The target is a DUF1330 domain-containing protein from Pseudomonadota, possibly a single domain of it. Its binding site is a mostly helical surface that mixes nonpolar patches with charged side chains.

Target sequence: MTAYWIAHVTVLDPAKYKDYTDIAPLAFRKFGAVFLARGGASQSLEGESFERHVVIRFDDMQTALACYHSPEYQAAKSKRDGHCRAQIAIVEGLEG

The starting antibody Fv: VH: EVQLVESGGGLVQPGGSLRLSCAASGFTYEDSFLHWVRQAPGKGLEWVAATDKNNVLTTYADSVKGRFTISADTSKNTAYLQMNSLRAEDTAVYYCARPGFNHGGVFTYWGQGTLVTVSS VL: DIQMTQSPSSLSASVGDRVTITCRASQSIYSLLAWYQQKPGKAPKLLIYSASKLQSGVPSRFSGSRSGTDFTLTISSLQPEDFATYYCQQYYSSYTFGQGTKVEIK

Here is the predicted structure of the unmutated complex.
Amino acid sequence: MTAYWIAHVTVLDPAKYKDYTDIAPLAFRKFGAVFLARGGASQSLEGESFERHVVIRFDDMQTALACYHSPEYQAAKSKRDGHCRAQIAIVEGLEG
Amino acid sequence: EVQLVESGGGLVQPGGSLRLSCAASGFTYEDSFLHWVRQAPGKGLEWVAATDKNNVLTTYADSVKGRFTISADTSKNTAYLQMNSLRAEDTAVYYCARPGFNHGGVFTYWGQGTLVTVSS
Amino acid sequence: DIQMTQSPSSLSASVGDRVTITCRASQSIYSLLAWYQQKPGKAPKLLIYSASKLQSGVPSRFSGSRSGTDFTLTISSLQPEDFATYYCQQYYSSYTFGQGTKVEIK
């Protein structure tokens, strides 16, 4: 089953957050991930508002988890620690 | 033909330094991470460090952090492991390894290894 | 850290035998486990990834399975070239290897 990495982000320090967005794709590419949405125009409709939204497709849940927990991704994540507020979930997609 | 060849191993005293090299042939490091994995004599395997081709994402096992530095030089198609403050427990065969395309976390390609012996 | 406990540490078998090697993770790693074969003086060779997926070029007599945190490598009919040491490796959180299982000729 395909899996989707869904992230909602408020950027607190744009220059420092850019250090993360410049390098995180190196880790994502290693795991075969495909960006479906990456900080495009968005409209908040209900609930907590975030300024940036990212949707990434992985071949399956296990691959997405391997990416998140990899030393490579964790090194990239450290660049954003303290410079954003993020809610990230990995969700299993529907059939096909 | 894809090959990874390690060199630079040898005998060194505790507290000493060595630099290992991993020369690649038959491919480039363009889209892959390079890893070092070591194996103490008669023991299992231990992951040591990884870097991307531009040394932007470097990461280390806790056992070597602060003492070892991994780097890549794409102009020479070579990666390095600078080992400082060596200890007896660093004695091992050191392999360079890399994953296959889209198979992060597993090691498809390995070199032959180079032996590092740390003893008085 | 996630520890990988392999069993047995060694075994003796004859050509044609069915061989089973077990690897237990200290916590859930989902199916993020690989198996490698290593012959004396050689680097490891990847056999299986994602617990059960066979690497390209690896004979179909090799298979892998998972039950919870227990992972199994099976060689359905042992061949002379299969006498080696086998390692599991988790890749859920960093990279940790089992201590190995040596398969020897009986």

Heavy- and light-chain residues carry the prefixes H: and L:, and unprefixed residues belong to the target. Numbering is sequential along each chain. At the start, the heavy chain lies against I23, L26 and K30, the light chain covers Q62, L65, A66 and H69, and both reach P71 and E72.

All structures and binding effects described here are computed, and none has been measured. Each trial is compared with the parent sequence, meaning the best design so far.

Trial 1, H:L57R + L:S31L, scores far below the parent sequence. H:L57 rests on I23, L26, A75 and A76, a nonpolar patch that may suit arginine poorly. L:S31 hydrogen-bonds to Q62, which a leucine side chain cannot do. The variant has no reliable pose, so these explanations are inferred from the old contacts.

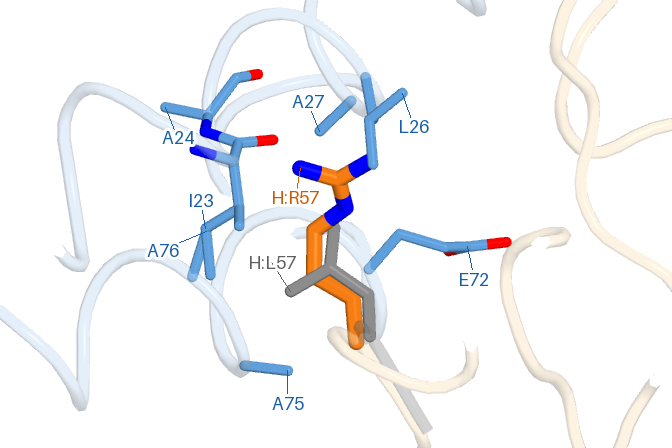
H:L57R overlaid on the parent pose near I23, L26, A75 and A76, with the old side chain gray, the new one orange and target residues blue. Dashes in these pictures mark polar contacts in a single prediction; some don't hold up in repeat predictions, and the text doesn't count them.

In trial 2, H:D31A + H:P99V + L:Y95Q, predicted affinity falls sharply. H:D31 only grazes R29, but H:P99 lies against K30, and L:Y95 both covers P71 and hydrogen-bonds to E72. Losing the aromatic ring or proline's restraint on CDR-H3 could matter, though no dependable model emerges to tell them apart.

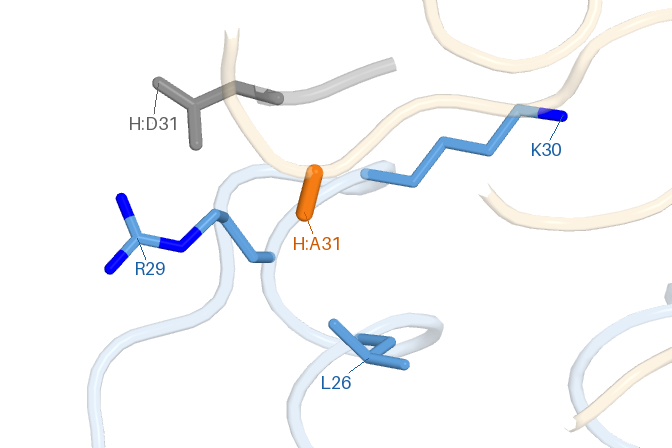
H:D31A on the parent pose, beside L26, R29 and K30.

Trial 3, H:D52Y + L:Y95R, is greatly inferior by the score. Tyrosine adds bulk where H:D52 already meets L26. Arginine could in principle pair with E72, but it gives up the ring against P71 and brings positive charge near K30. Where the variant sits is uncertain.

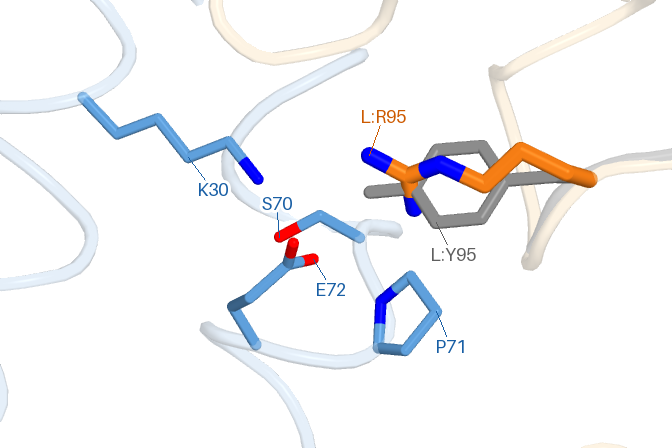
L:Y95R on the parent pose, with K30, P71 and E72.

With H:H103R + H:G105Y + L:Y30K in trial 4, the modelled interface deteriorates severely and has no settled pose. H:H103 and H:G105 both skim K30, and L:Y30 rests on L65. A ring may not fit in place of the glycine, and lysine offers L65 a narrower nonpolar surface.

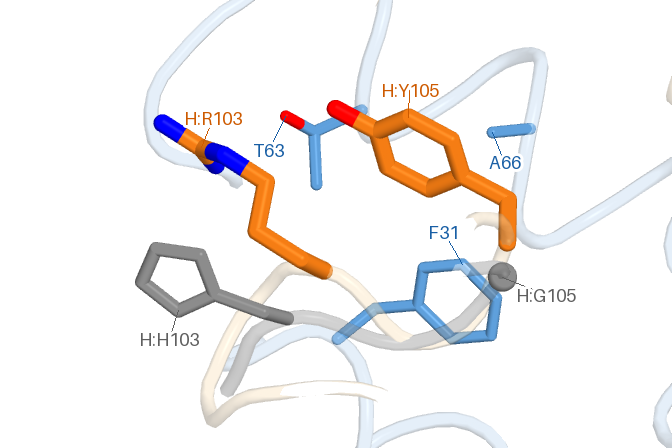
H:G105Y and H:H103R, shown with F31, T63 and A66.

Trial 5, H:F33R + H:V56P + L:Y95Q, is computed to be highly unfavorable. It replaces the side chains touching L26, K30 and E72 (H:F33), I23 (H:V56), and P71 and E72 (L:Y95). Proline may also distort CDR-H2. Without a trustworthy pose, no single mutation can be blamed.

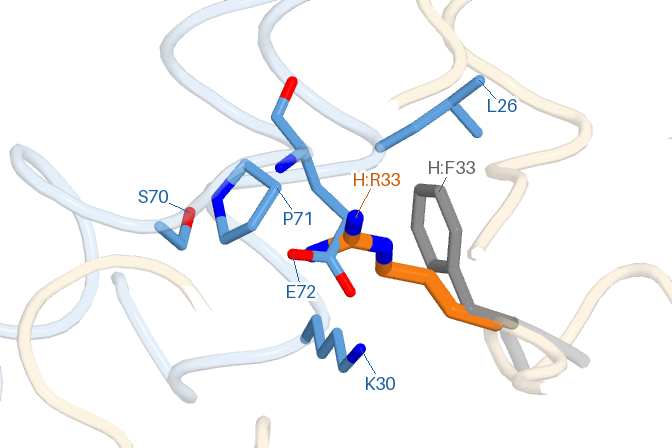
H:F33R placed on the parent pose among L26, K30 and E72.

Trial 6 makes H:D31E + H:D52H + L:L32Y, and predicted affinity drops steeply. The first mutation keeps the charge near R29, while the others put rings where H:D52 meets L26 and L:L32 meets Q62 and A66. Crowding is plausible, although the new contacts are unresolved.

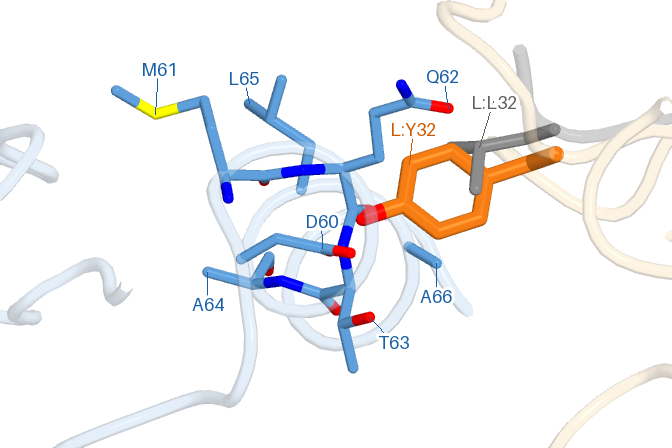
L:L32Y on the parent pose, near Q62, L65 and A66.

Trial 7, H:H35R + L:L32R + L:Y95F, scores far below the parent sequence and cannot be placed with confidence. H:H35 and L:Y95 both hydrogen-bond to E72. Phenylalanine lacks the necessary hydroxyl, and arginine may be too long to stand in for histidine. The other arginine puts a charge by nonpolar A66.

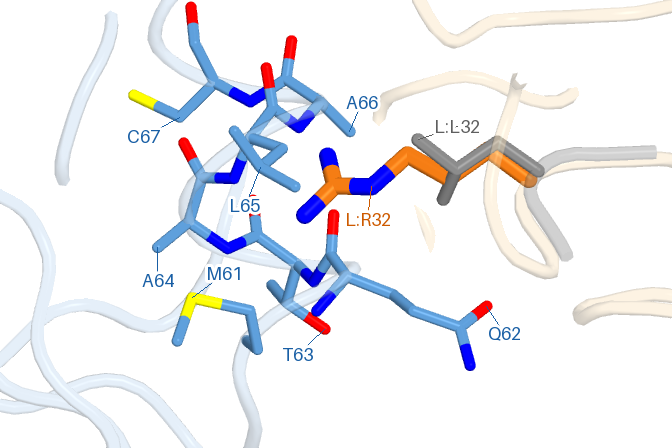
L:L32R on the parent pose, facing Q62, T63 and A66.

For trial 8, H:L57G + L:S94N + L:Y95F, the computed effect is strongly unfavorable. Glycine removes the side chain covering the I23 and L26 patch, and the hydroxyl that binds E72 goes too. L:S94 merely brushes H69 and P71. The pose is uncertain, but lost packing and hydrogen bonding are reasonable suspects.

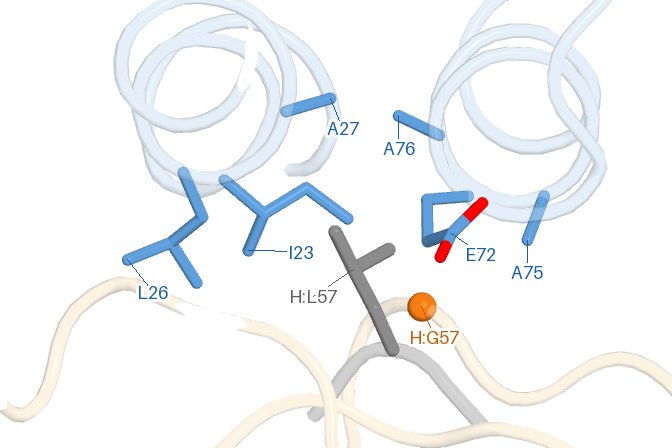
H:L57G on the parent pose, opposite I23, L26, A75 and A76.

Trial 9, H:F33T + L:L32D, is much inferior by the score, with no reliable pose. Threonine offers L26 and K30 less surface than phenylalanine does. Aspartate may be costly to bury where leucine lies against Q62 and A66.

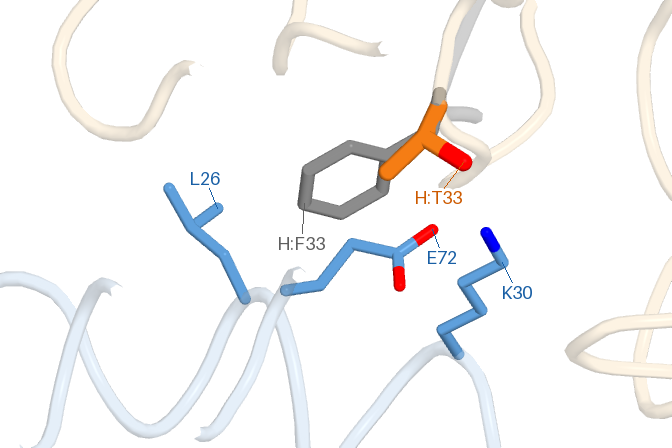
H:F33T on the parent pose, with L26, K30 and E72.

Under H:F33S + H:G105A + L:Y95F in trial 10, the modelled interface deteriorates badly. Serine removes the ring by L26, alanine adds a methyl near K30 and F31, and phenylalanine cannot hydrogen-bond to E72. No convincing complex emerges, leaving their separate effects unknown.

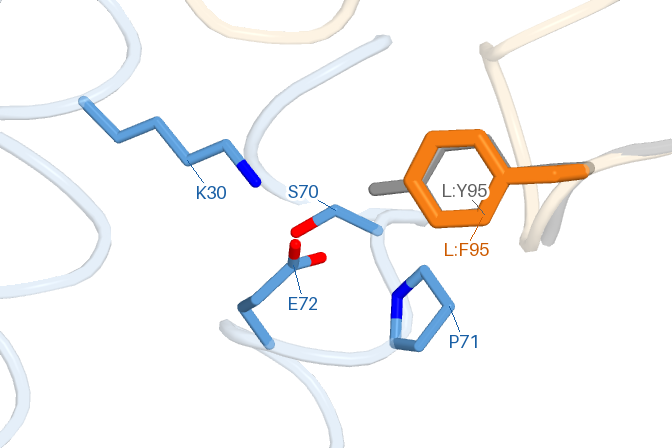
L:Y95F on the parent pose, next to K30, P71 and E72.

In trial 11, H:D31Y + H:F33Q + L:Y92F, predicted affinity rises sharply, and this becomes the parent sequence. Where aspartate grazed R29, H:Y31 now lies on P25 and L26, nonpolar residues well suited to a ring. H:Q33 hardly reaches E72, so the packing of H:F33 proves dispensable in this combination. L:F92 loses the hydrogen bond to H69 but rests on both H69 and A66.

The pose also shifts. H:G104 and H:G105 form backbone-to-backbone hydrogen bonds with R29 and K30, respectively. H:L57 trades A75 and A76 for E72, and H:W47 leaves P71. The gain may come from this reseating as much as from any one side chain.

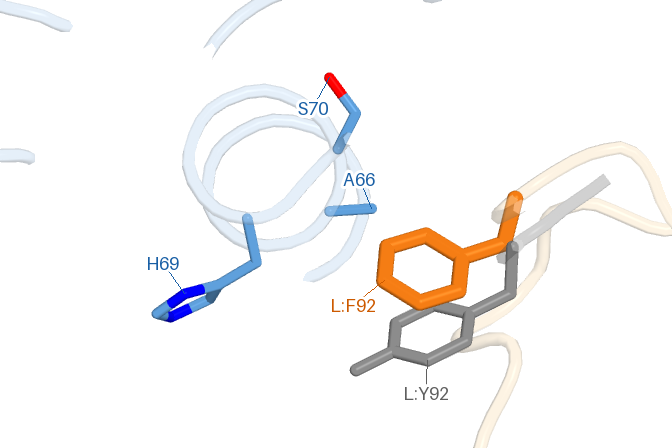
L:Y92F with A66, H69 and S70, the old binder laid onto the new pose.

Trial 12, H:D52E + H:L57F, scores far below the new parent sequence. H:E52 keeps the L26 contact and adds a salt bridge to R29, while H:F57 touches I23 and L26 instead of L26 and E72. Elsewhere, H:G104 gains a backbone bond to K30 and L:K53 pairs with D60. However, H:Y31 leaves P25, H:V56 leaves I23, and L:Y95 loses a hydrogen bond to K30. The larger side chains may displace their neighbors, at a cost the new salt bridges do not repay.

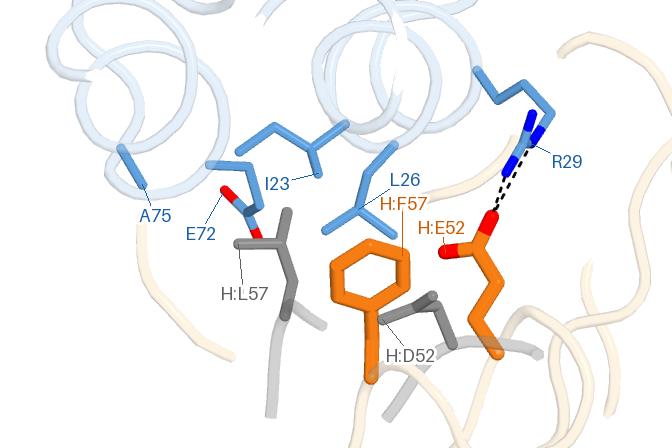
H:L57F and H:D52E among I23, L26, R29 and E72.

With H:Q33R + H:H103Y in trial 13, the modelled interface improves, and both mutations are carried forward. Arginine turns a marginal contact with E72 into a salt bridge. H:H103 only brushed R29, whereas H:Y103 lies against F31 and G32 and hydrogen-bonds to D59, a good match for a ring with a polar tip. L:F92 gains a backbone hydrogen bond to K30 and L:Y95 bonds to E72, though L:K53 loses its packing on D59. H:R33 also appeared in trial 5, so its value probably depends on the pose and the accompanying mutations.

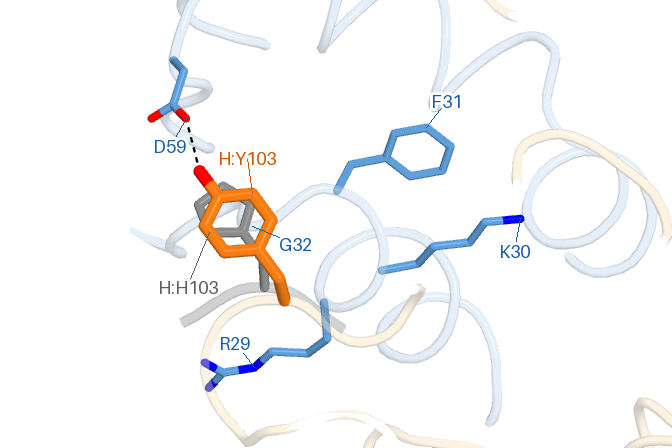
H:H103Y, shown with F31, G32 and D59.

Trial 14, L:Y30F + L:Y91N, is inferior by the score. L:F30 keeps L65 and A66 and adds Q62, and L:N91 retains the backbone hydrogen bond to K30, so the local contacts do not explain the decline. Three hydrogen bonds disappear elsewhere: H:Y103 to D59, L:F92 to K30 and L:Y95 to E72. One or both tyrosines may help position the surrounding loops.

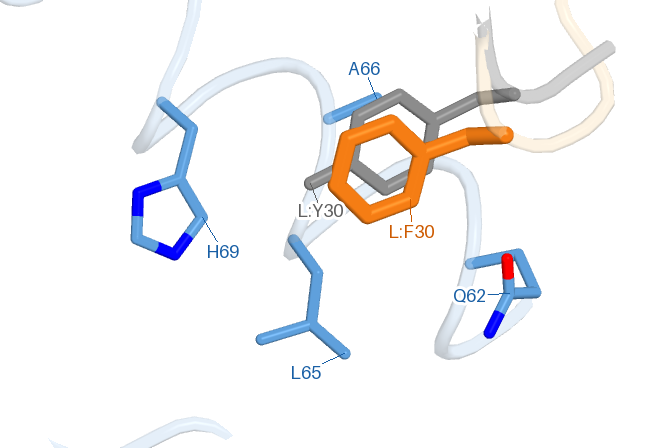
L:Y30F beside Q62, L65 and A66.

Trial 15 introduces H:R33T + H:G105R, and predicted affinity falls a long way. Threonine cannot keep the salt bridge to E72, and arginine puts bulk and like charge where glycine sits next to K30. The pose is unreliable, but tyrosine, alanine and arginine at H:105 have now all accompanied large losses, suggesting little room there.

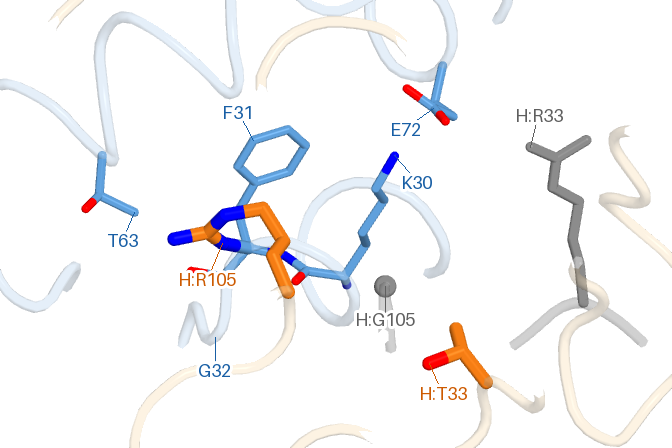
H:G105R and H:R33T, with K30, F31 and E72.

Trial 16, H:L57G + H:F101Y + H:Y103D, is computed to be very unfavorable and yields no clear pose. Glycine gives up packing on L26 and E72. Aspartate removes the ring from F31 and G32 and may repel D59. The hydroxyl added to H:F101, which lies against R29, seems milder but is not tested alone.

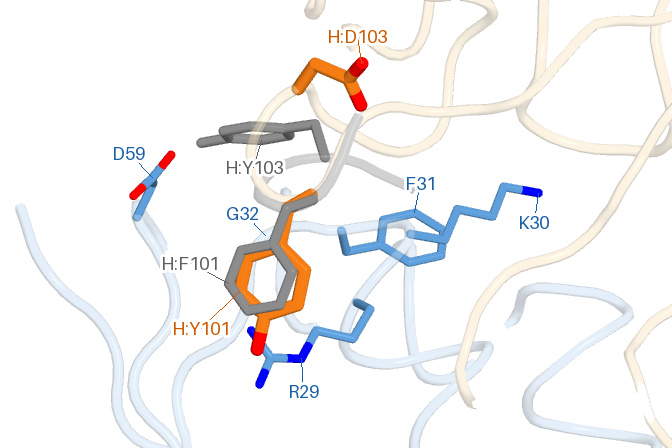
H:Y103D and H:F101Y on the parent pose, near R29, F31, G32 and D59.

Trial 17, H:S32D + L:S31P + L:S52K, scores above the parent sequence and replaces it. H:S32 hardly touched L26, whereas H:D32 forms a salt bridge with R29. H:Y29 now packs against that same arginine, and the H:G100 backbone hydrogen-bonds to it. L:S31 had no lasting contact in the shifted pose, but L:P31 rests on Q62. L:52 makes no stable contact as either serine or lysine. H:Y103 adds packing on D59, while the L:F92 bond to K30 and the L:Y95 bond to E72 are lost. Tighter enclosure of R29 is a plausible source of the gain.

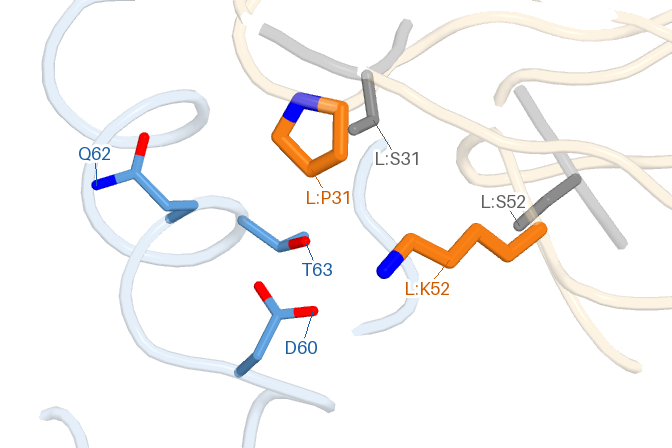
L:S31P and L:S52K, shown with D60, Q62 and T63.

The best design overall combines the mutations of trials 11, 13 and 17. It scores far above the start, and its interface is predicted with confidence.

Final sequence: VH: EVQLVESGGGLVQPGGSLRLSCAASGFTYEYDRLHWVRQAPGKGLEWVAATDKNNVLTTYADSVKGRFTISADTSKNTAYLQMNSLRAEDTAVYYCARPGFNYGGVFTYWGQGTLVTVSS VL: DIQMTQSPSSLSASVGDRVTITCRASQSIYPLLAWYQQKPGKAPKLLIYSAKKLQSGVPSRFSGSRSGTDFTLTISSLQPEDFATYYCQQYFSSYTFGQGTKVEIK

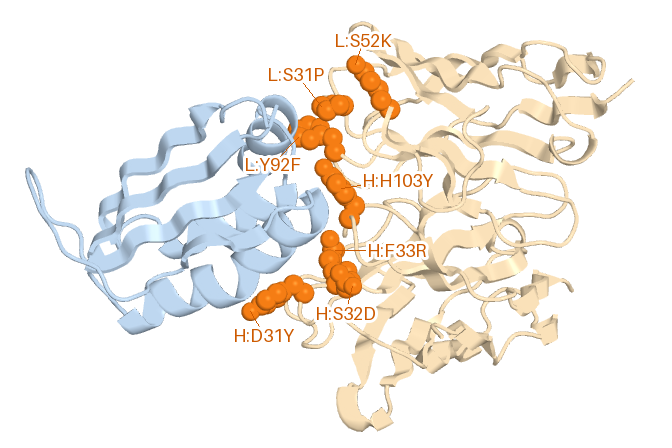
The whole final complex, with the target pale blue, the binder pale orange and side chains that differ from the start as orange spheres.

For this target, the predictions favor a binder that surrounds R29 and K30. An acidic H:D32 pairs with R29, and H:Y29 and H:Y31 pack against it. CDR-H3 supplies backbone hydrogen bonds, to R29 from H:G100, H:F101 and H:G104, and to K30 from H:G105. The backbone of L:Y91 and the side chain of L:Y95 also engage K30. The target's acidic residues take basic partners, with H:R33 at E72 and L:K53 at D59.

Around these sit the packing contacts. The models favor an aromatic ring at H:31 for P25 and L26, aliphatic H:V56 and H:L57 for I23 and L26, and a tyrosine at H:103 that covers F31 and G32 while bonding to D59. L:Y30, L:P31, L:L32 and L:F92 provide largely nonpolar cover for the helix from Q62 to H69.

The predictions argue against adding a side chain at H:105, enlarging H:D52, or replacing H:L57, L:L32 or L:Y95. They also disfavor small polar residues at H:33 and changing L:Y30 and L:Y91 together. Every trial combines mutations, so these preferences are inferences about individual positions, best applied within the pose the final design adopts.